# Designing a minibinder against HypA

The target was the hydrogenase maturation factor HypA of Sulfobacillus thermosulfidooxidans: MHELSLAIPISEYVLQESQGRNVEEIVLDVGMLSGIVPDALDLALQVVLQGTCAEEARITYEWQDGEGQCRFCNTRFPMKDVLDVCPGCGQMGAKILSGTQIRLTGLRFSPRRDTSQGEKPSTPMASNNPLQG

The starting binder had 92 residues: QNLLAYAQAGGPLRELGNKVIRLRNIVKILKNQPEFDPEDVYEQFMELHEKAMREIEENRGELSEEEIRDLREGAEEERERLLRVYEEARRQ

This is the structural model for those sequences.
Amino acid sequence: MHELSLAIPISEYVLQESQGRNVEEIVLDVGMLSGIVPDALDLALQVVLQGTCAEEARITYEWQDGEGQCRFCNTRFPMKDVLDVCPGCGQMGAKILSGTQIRLTGLRFSPRRDTSQGEKPSTPMASNNPLQG
Amino acid sequence: QNLLAYAQAGGPLRELGNKVIRLRNIVKILKNQPEFDPEDVYEQFMELHEKAMREIEENRGELSEEEIRDLREGAEEERERLLRVYEEARRQ
């Protein structure tokens, strides 16, 4: 299963980029030809990041079609499967140009709210109903 | 115990604490999910472990001796656990 081997380097980027901030969202561009199983990668990332500043991050997948170039007519076309046929001439076996990789393309951070700091902070304003504002 | 507190601290201590906790998590995954490729996990773990140990040394002047010891011992414990889990997974 490739998902842990992908989750590990993703986790390194996330932890380095966080710079002490909590991570709310991790956005991944995933190629249709990558073979990634989202549920497996989701689980791998959640477990790898447990107990860290990114443990509650939402993982968002943005799927990208692969791109192939027909070896016979040179038509470039989007691909969802390596066996897709060329729409121009109907031949199989296009050269794969892209769509086999995963990229981390976005991180969203928030200030950390930590209940383990000394006394639970309940500011005087927070003890009132803030929805009245 | 101290690693969790370090992961809640600031500056280099937080970053290093998180990275050691992440090493612990990798060991747990390999132990509990036998479908992962143990050779690939081992290689990536060792790269991260070596990097973490280097970063701990690079920050020695900004950390107390206790913090350094705890981080290094934590990372070494996880390396030793990984070796045991890795050998077990290879047999299966």

The site was largely helical, with the target's nonpolar Leu4, Ile8, Leu15, Val47 and Val48 alongside its charged Glu12. The binder met it with helices 2 and 3 and the loop between them. All structures and binding effects were computed, not measured. Each variant carried edits to the best binder so far, called the reference.

1. Under p.Arg14Trp, predicted binding was essentially unaffected, and the reference stayed. In helix 2, arginine had hydrogen-bonded to the target's Asn22 and Gly20 backbone, near the like-charged Arg112. In a shifted pose, tryptophan rested against the target's Leu15, Gln16 and Gly20, perhaps trading polar bonds for packing of similar value.

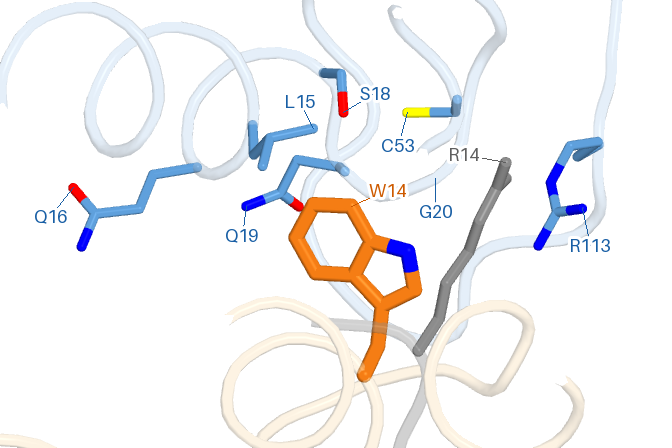
Position 14 under p.Arg14Trp, near the target's Leu15, Gln16 and Gly20, with the old side chain gray, the new one orange and target residues blue. Each close-up shows one of several predicted models, with close polar atoms joined by dashes; a bond that most other predictions lack is treated as absent in the text.

2. Relative to the reference, p.Leu48Ala was predicted to bind far worse and was dropped. This helix 3 leucine had covered the target's Ile8 and Glu12. The variant could not be docked reliably, suggesting that alanine was too small to fill the space.

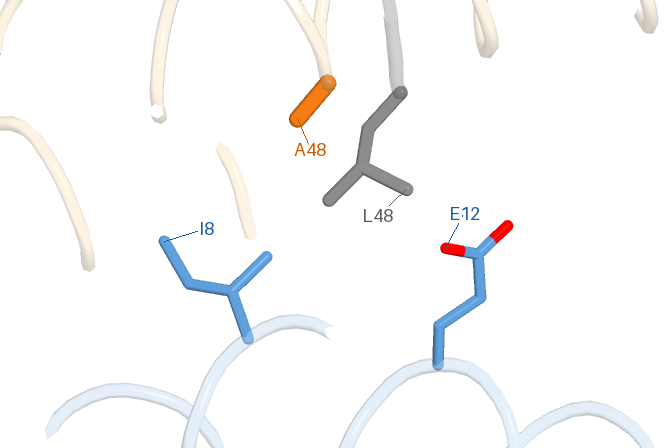
The p.Leu48Ala edit beside the target's Ile8 and Glu12.

3. In the p.Arg14Asp and p.Asn25Val variant, the binder's modelled hold was far weaker, and neither edit was kept. Asn25, in helix 2, had hydrogen-bonded to the target backbone at Val47, Val48 and Gln50, which valine's side chain cannot do. Aspartate meanwhile reversed the charge at position 14. No dependable pose emerged, and the two effects could not be separated.

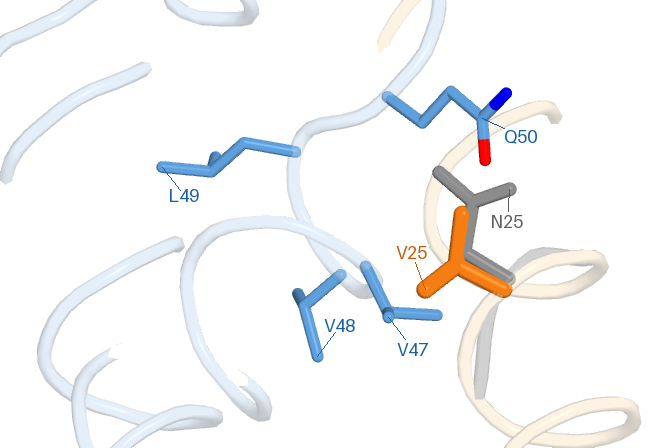
The p.Asn25Val edit, laid onto the earlier pose, by target residues Val47 to Gln50.

4. Once p.Pro38Ile was introduced, the computed interaction strengthened, and this variant became the reference. Neither side chain at this helix 3 position touched the target consistently, although the binder's Val41 gained contact with the target's Ile8. The benefit may have been indirect, through a change in the local backbone.

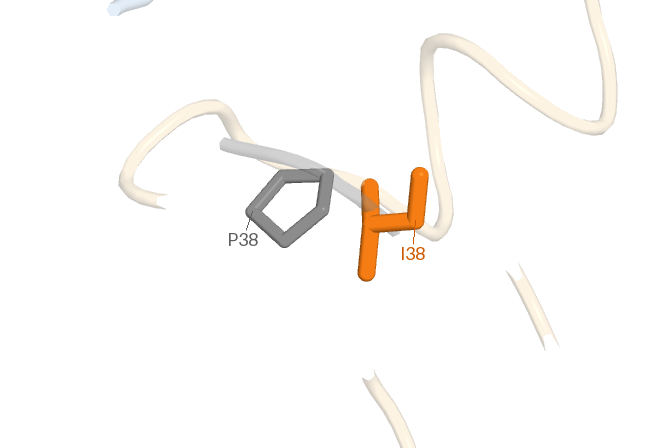
The p.Pro38Ile edit, with no target residue near enough to draw.

5. Under p.Glu43Arg, predicted binding stayed about level, so the edit was left behind. This helix 3 position made no lasting target contact with either charge, which probably explained its tolerance.

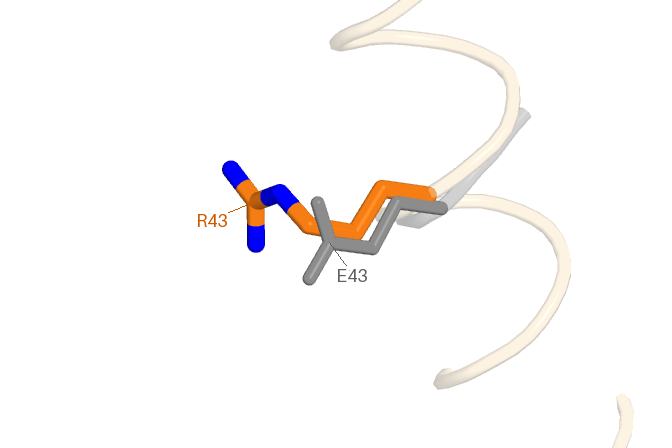
The p.Glu43Arg edit, with no target residue in drawing range.

6. Relative to the reference, p.Glu15Asp with p.Gln33Phe was predicted to bind better, and both were carried forward. Position 15, in helix 2, only grazed the target before and after. In the loop, glutamine had brushed the target's Met1, whereas phenylalanine lay against its Leu43 and Val47. Burying these nonpolar groups plausibly helped, but neither edit was tested alone, and the pose shifted, costing the binder's Arg14 its hydrogen bonds.

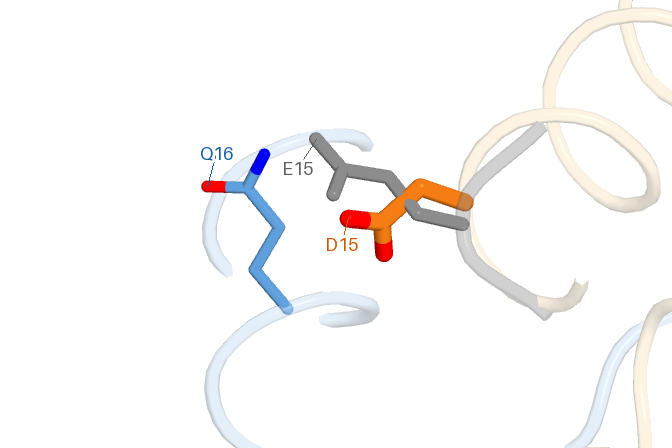
The p.Glu15Asp edit near the target's Gln16, with the old binder laid onto the new pose.

7. In the p.Arg22Met and p.Gln44Asp variant, the predicted hold was stronger, and the pair entered the reference. In helix 2, methionine gave up arginine's hydrogen bond to the target's Ser11 and salt bridge to Glu12, but packed against both, along with Ile8 and Val48. In helix 3, aspartate kept glutamine's contacts with the target's Leu4, Ser5 and Ile8 and added a hydrogen bond to the Ser5 backbone. Either the nonpolar fit or the new bond could have contributed.

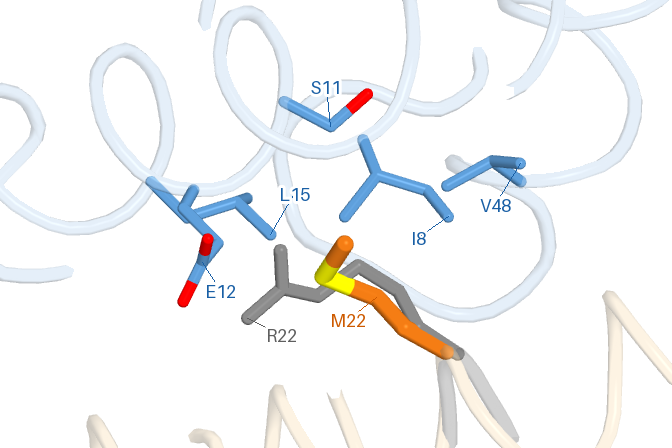
The p.Arg22Met edit among the target's Ile8, Ser11, Glu12, Leu15 and Val48.

8. Once p.Glu35Tyr and p.Phe36Leu were introduced, the modelled interaction weakened sharply, and both were discarded. Glu35 had only skimmed the target's Leu43, while Phe36 had nestled against its Leu4, Leu43 and Ala44. Neither new loop residue held a steady contact, and the binder's Phe33 also lost its packing. Together, the edits apparently loosened the loop from this nonpolar patch.

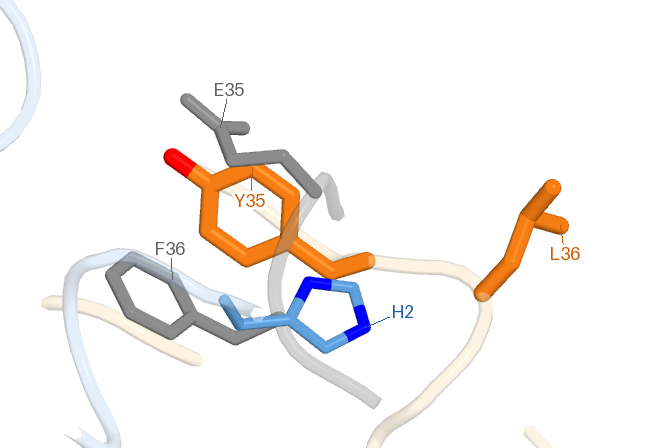
The p.Phe36Leu and p.Glu35Tyr edits with the target's His2, the old binder laid onto the new pose.

9. Under p.Phe33Lys and p.Phe36Glu, predicted binding was far worse, and the reference stood. The pose shifted, lysine found no stable partner, and glutamate scarcely reached the target's Met1. Charged groups are costly to bury and probably suited the nonpolar patch poorly.

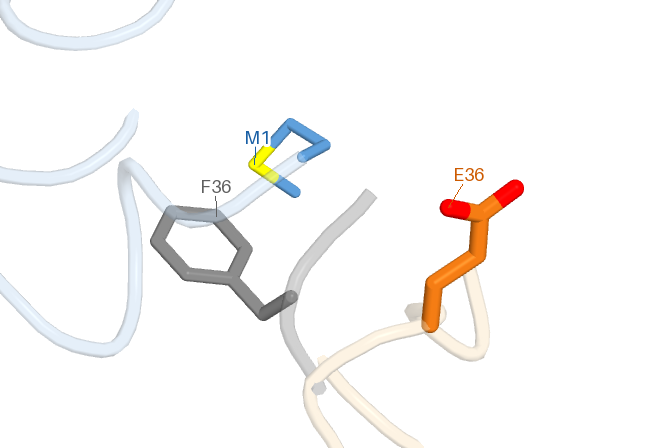
The p.Phe36Glu edit with the target's Met1, the old binder laid onto the new pose.

10. Relative to the reference, p.Asp40Ile was expected to bind about equally and was not adopted. In helix 3, aspartate had brushed the target's Met1 and His2. Isoleucine packed against that histidine, but this apparently peripheral contact brought no clear gain.

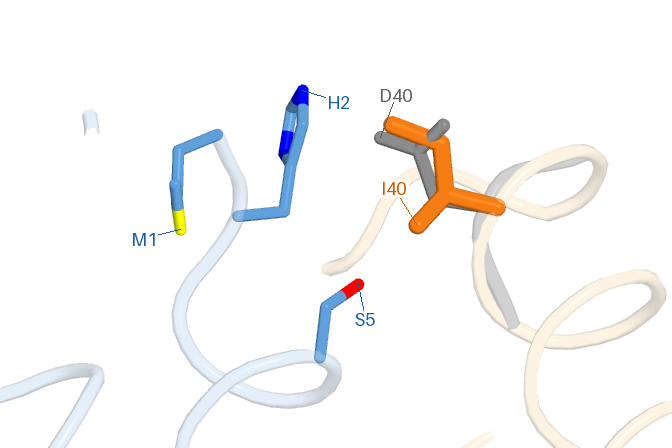
The p.Asp40Ile edit near the target's Met1, His2 and Ser5.

11. In the p.Phe33Pro and p.Phe36Tyr variant, the computed hold was much weaker, and the pair was set aside. Proline lost phenylalanine's contacts with the target's Leu43 and Val47. Tyrosine still packed against the target's Leu43 and Ala44 and hydrogen-bonded to the Ala40 and Ala44 backbone, but left Leu4. The new bonds seemingly could not offset lost packing or proline's constraint on the loop.

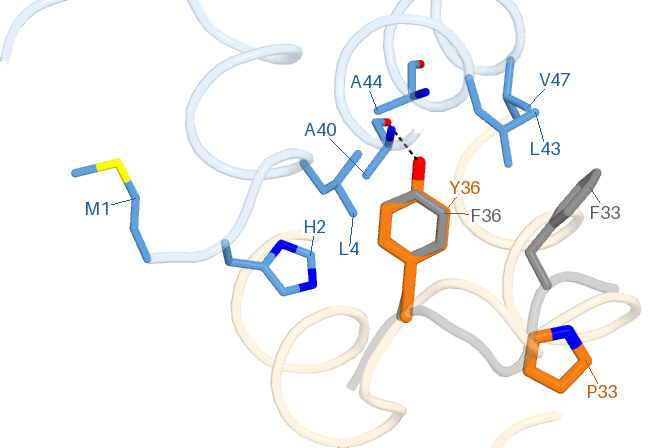
The p.Phe36Tyr and p.Phe33Pro edits near the target's Leu4, Ala40, Leu43, Ala44 and Val47.

12. Once p.Phe33Leu and p.Asp40Glu were introduced, the predicted interaction persisted much as before, and the reference remained. Leucine kept contact with the target's Leu43, though not Val47, and glutamate only grazed its His2. A smaller hydrophobic residue thus seemed adequate at position 33, at least in this pairing.

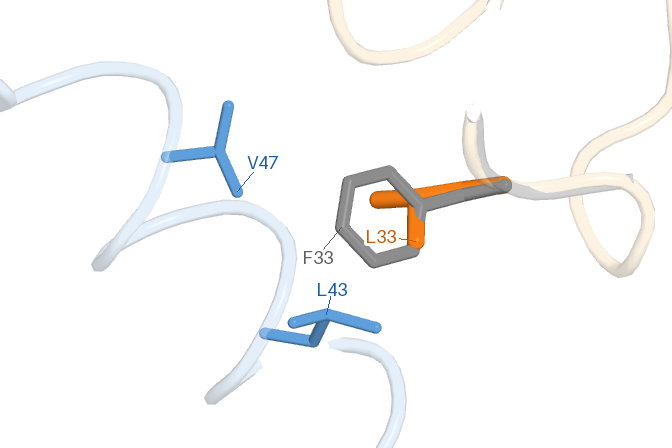
The p.Phe33Leu edit beside the target's Leu43 and Val47.

13. Under p.Leu48Phe and p.Lys51Glu, modelled binding was little changed, and neither was retained. Phenylalanine covered the target's Ile8, as leucine had, and also reached Glu12. Further along helix 3, glutamate replaced a salt bridge to the target's Glu12 with a like charge nearby. Extra packing may have offset repulsion, or both effects may have been small.

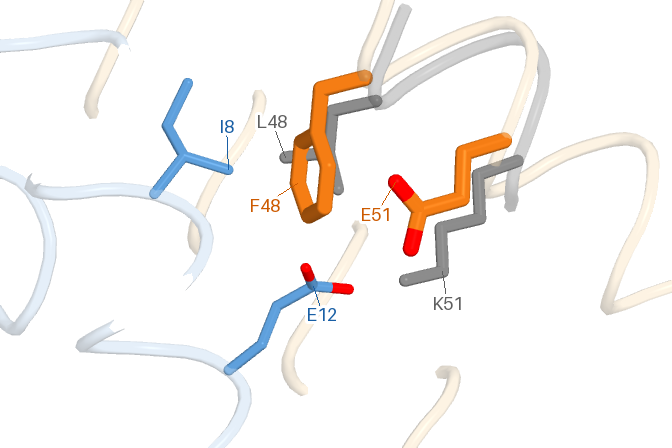
The p.Leu48Phe and p.Lys51Glu edits beside the target's Ile8 and Glu12.

14. Relative to the reference, p.Phe36Ser was predicted to bind far worse and was rejected. Serine lost the ring's packing against the target's Leu4, Leu43 and Ala44, merely brushing Met1, and the binder's Phe33 and Asp44 lost contacts too. This single edit isolated position 36, suggesting that its ring anchored the loop and supported neighbouring contacts.

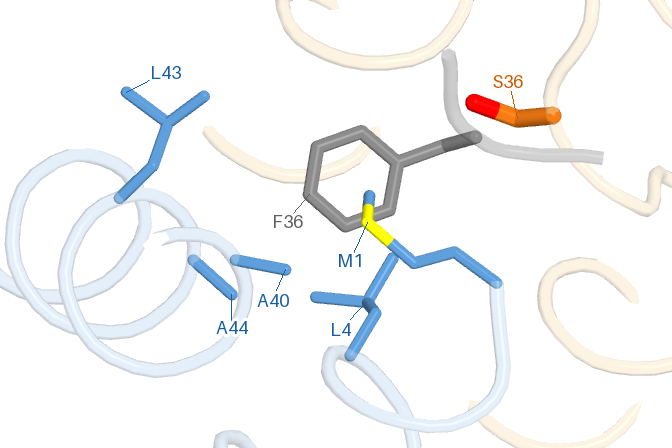
The p.Phe36Ser edit near the target's Met1, Leu4, Ala40, Leu43 and Ala44.

15. In the p.Asp15Tyr and p.Val41Tyr variant, the predicted hold was far weaker, so the reference was kept. Tyr15 packed against the target's Leu15 and Gln16, where aspartate had hardly touched. In helix 3, Tyr41 extended valine's contact with the target's Leu4 to His2 and Ser5. However, the binder's Phe33 left the target's Leu43, and its Lys28 lost a hydrogen bond to the target's Gln50. The added bulk may have unseated these contacts.

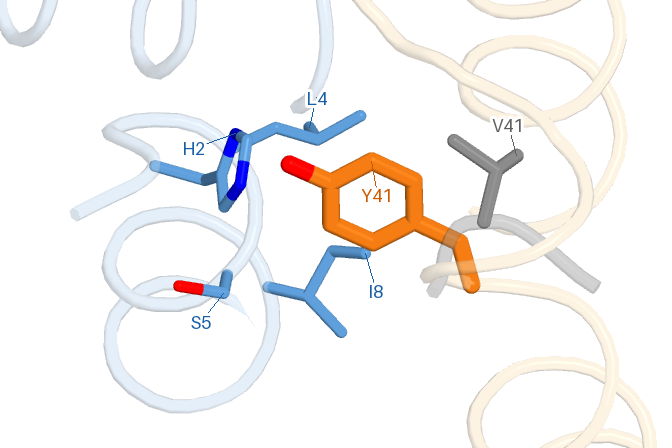
The p.Val41Tyr edit by the target's His2, Leu4, Ser5 and Ile8, with the old binder laid onto the new pose.

16. Once p.Asn25Thr and p.Asp44Leu were introduced, the computed interaction weakened greatly, and both were abandoned. No reliable pose was found. Both original residues had hydrogen-bonded to the target backbone; threonine was perhaps too short to do so, and leucine's side chain has no polar group. Either loss could have been responsible.

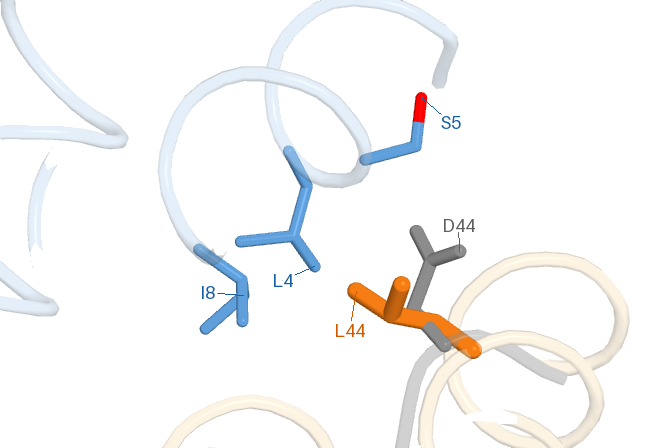
The p.Asp44Leu edit beside the target's Leu4, Ser5 and Ile8.

17. Under p.Arg14Gln and p.Asn25His, predicted binding was much worse, and the reference was unchanged. Glutamine exchanged arginine's packing against the target's Gln19 for a hydrogen bond to its Leu15 backbone. Histidine still lay against the target's Val47 and Val48, but of asparagine's backbone bonds it kept only that to Gln50. Its ring probably matched this backbone less well, although position 14 may also have mattered.

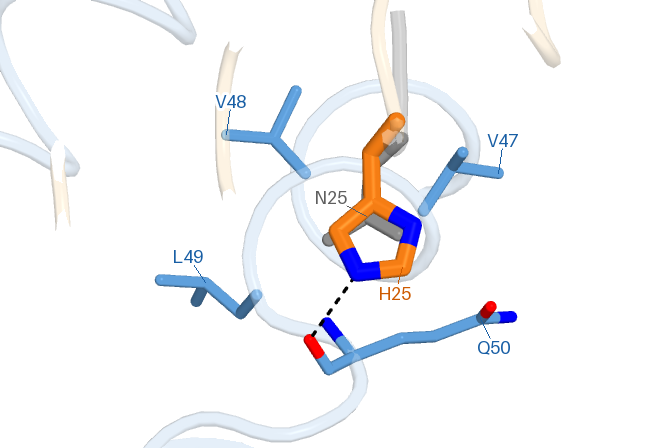
The p.Asn25His edit by the target's Val47, Val48, Leu49 and Gln50.

The best design was variant 7, combining p.Glu15Asp, p.Arg22Met, p.Gln33Phe, p.Pro38Ile and p.Gln44Asp. Its interface was modelled with confidence, and it was predicted to bind far better than the start: QNLLAYAQAGGPLRDLGNKVIMLRNIVKILKNFPEFDIEDVYEDFMELHEKAMREIEENRGELSEEEIRDLREGAEEERERLLRVYEEARRQ

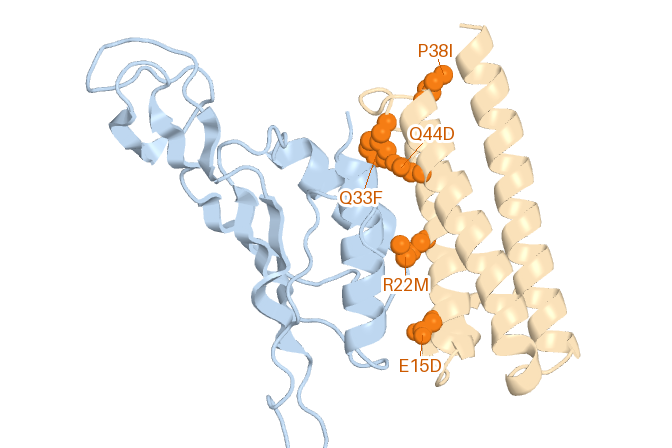
The final complex, with the target pale blue, the binder pale orange and side chains differing from the start as orange spheres.

The predictions favored a binder that covered this target's nonpolar surface and hydrogen-bonded to its backbone. For packing, they favored phenylalanine at binder position 36 and phenylalanine or leucine at 33, over the target's Leu4, Leu43, Ala44 and Val47, with a large hydrophobic residue at 48 over its Ile8. For polar contacts, they favored asparagine at 25, facing the target backbone at Val47, Val48 and Gln50, although this residue was only ever replaced alongside another. Methionine at 22 and aspartate at 44 were favored as a pair, and isoleucine at 38 without any steady contact. Binder positions 40 and 43 tolerated the edits tried. The predictions argued against shrinking 36 or 48, placing charges at 33 and 36, and crowding 15 and 41 together with tyrosines.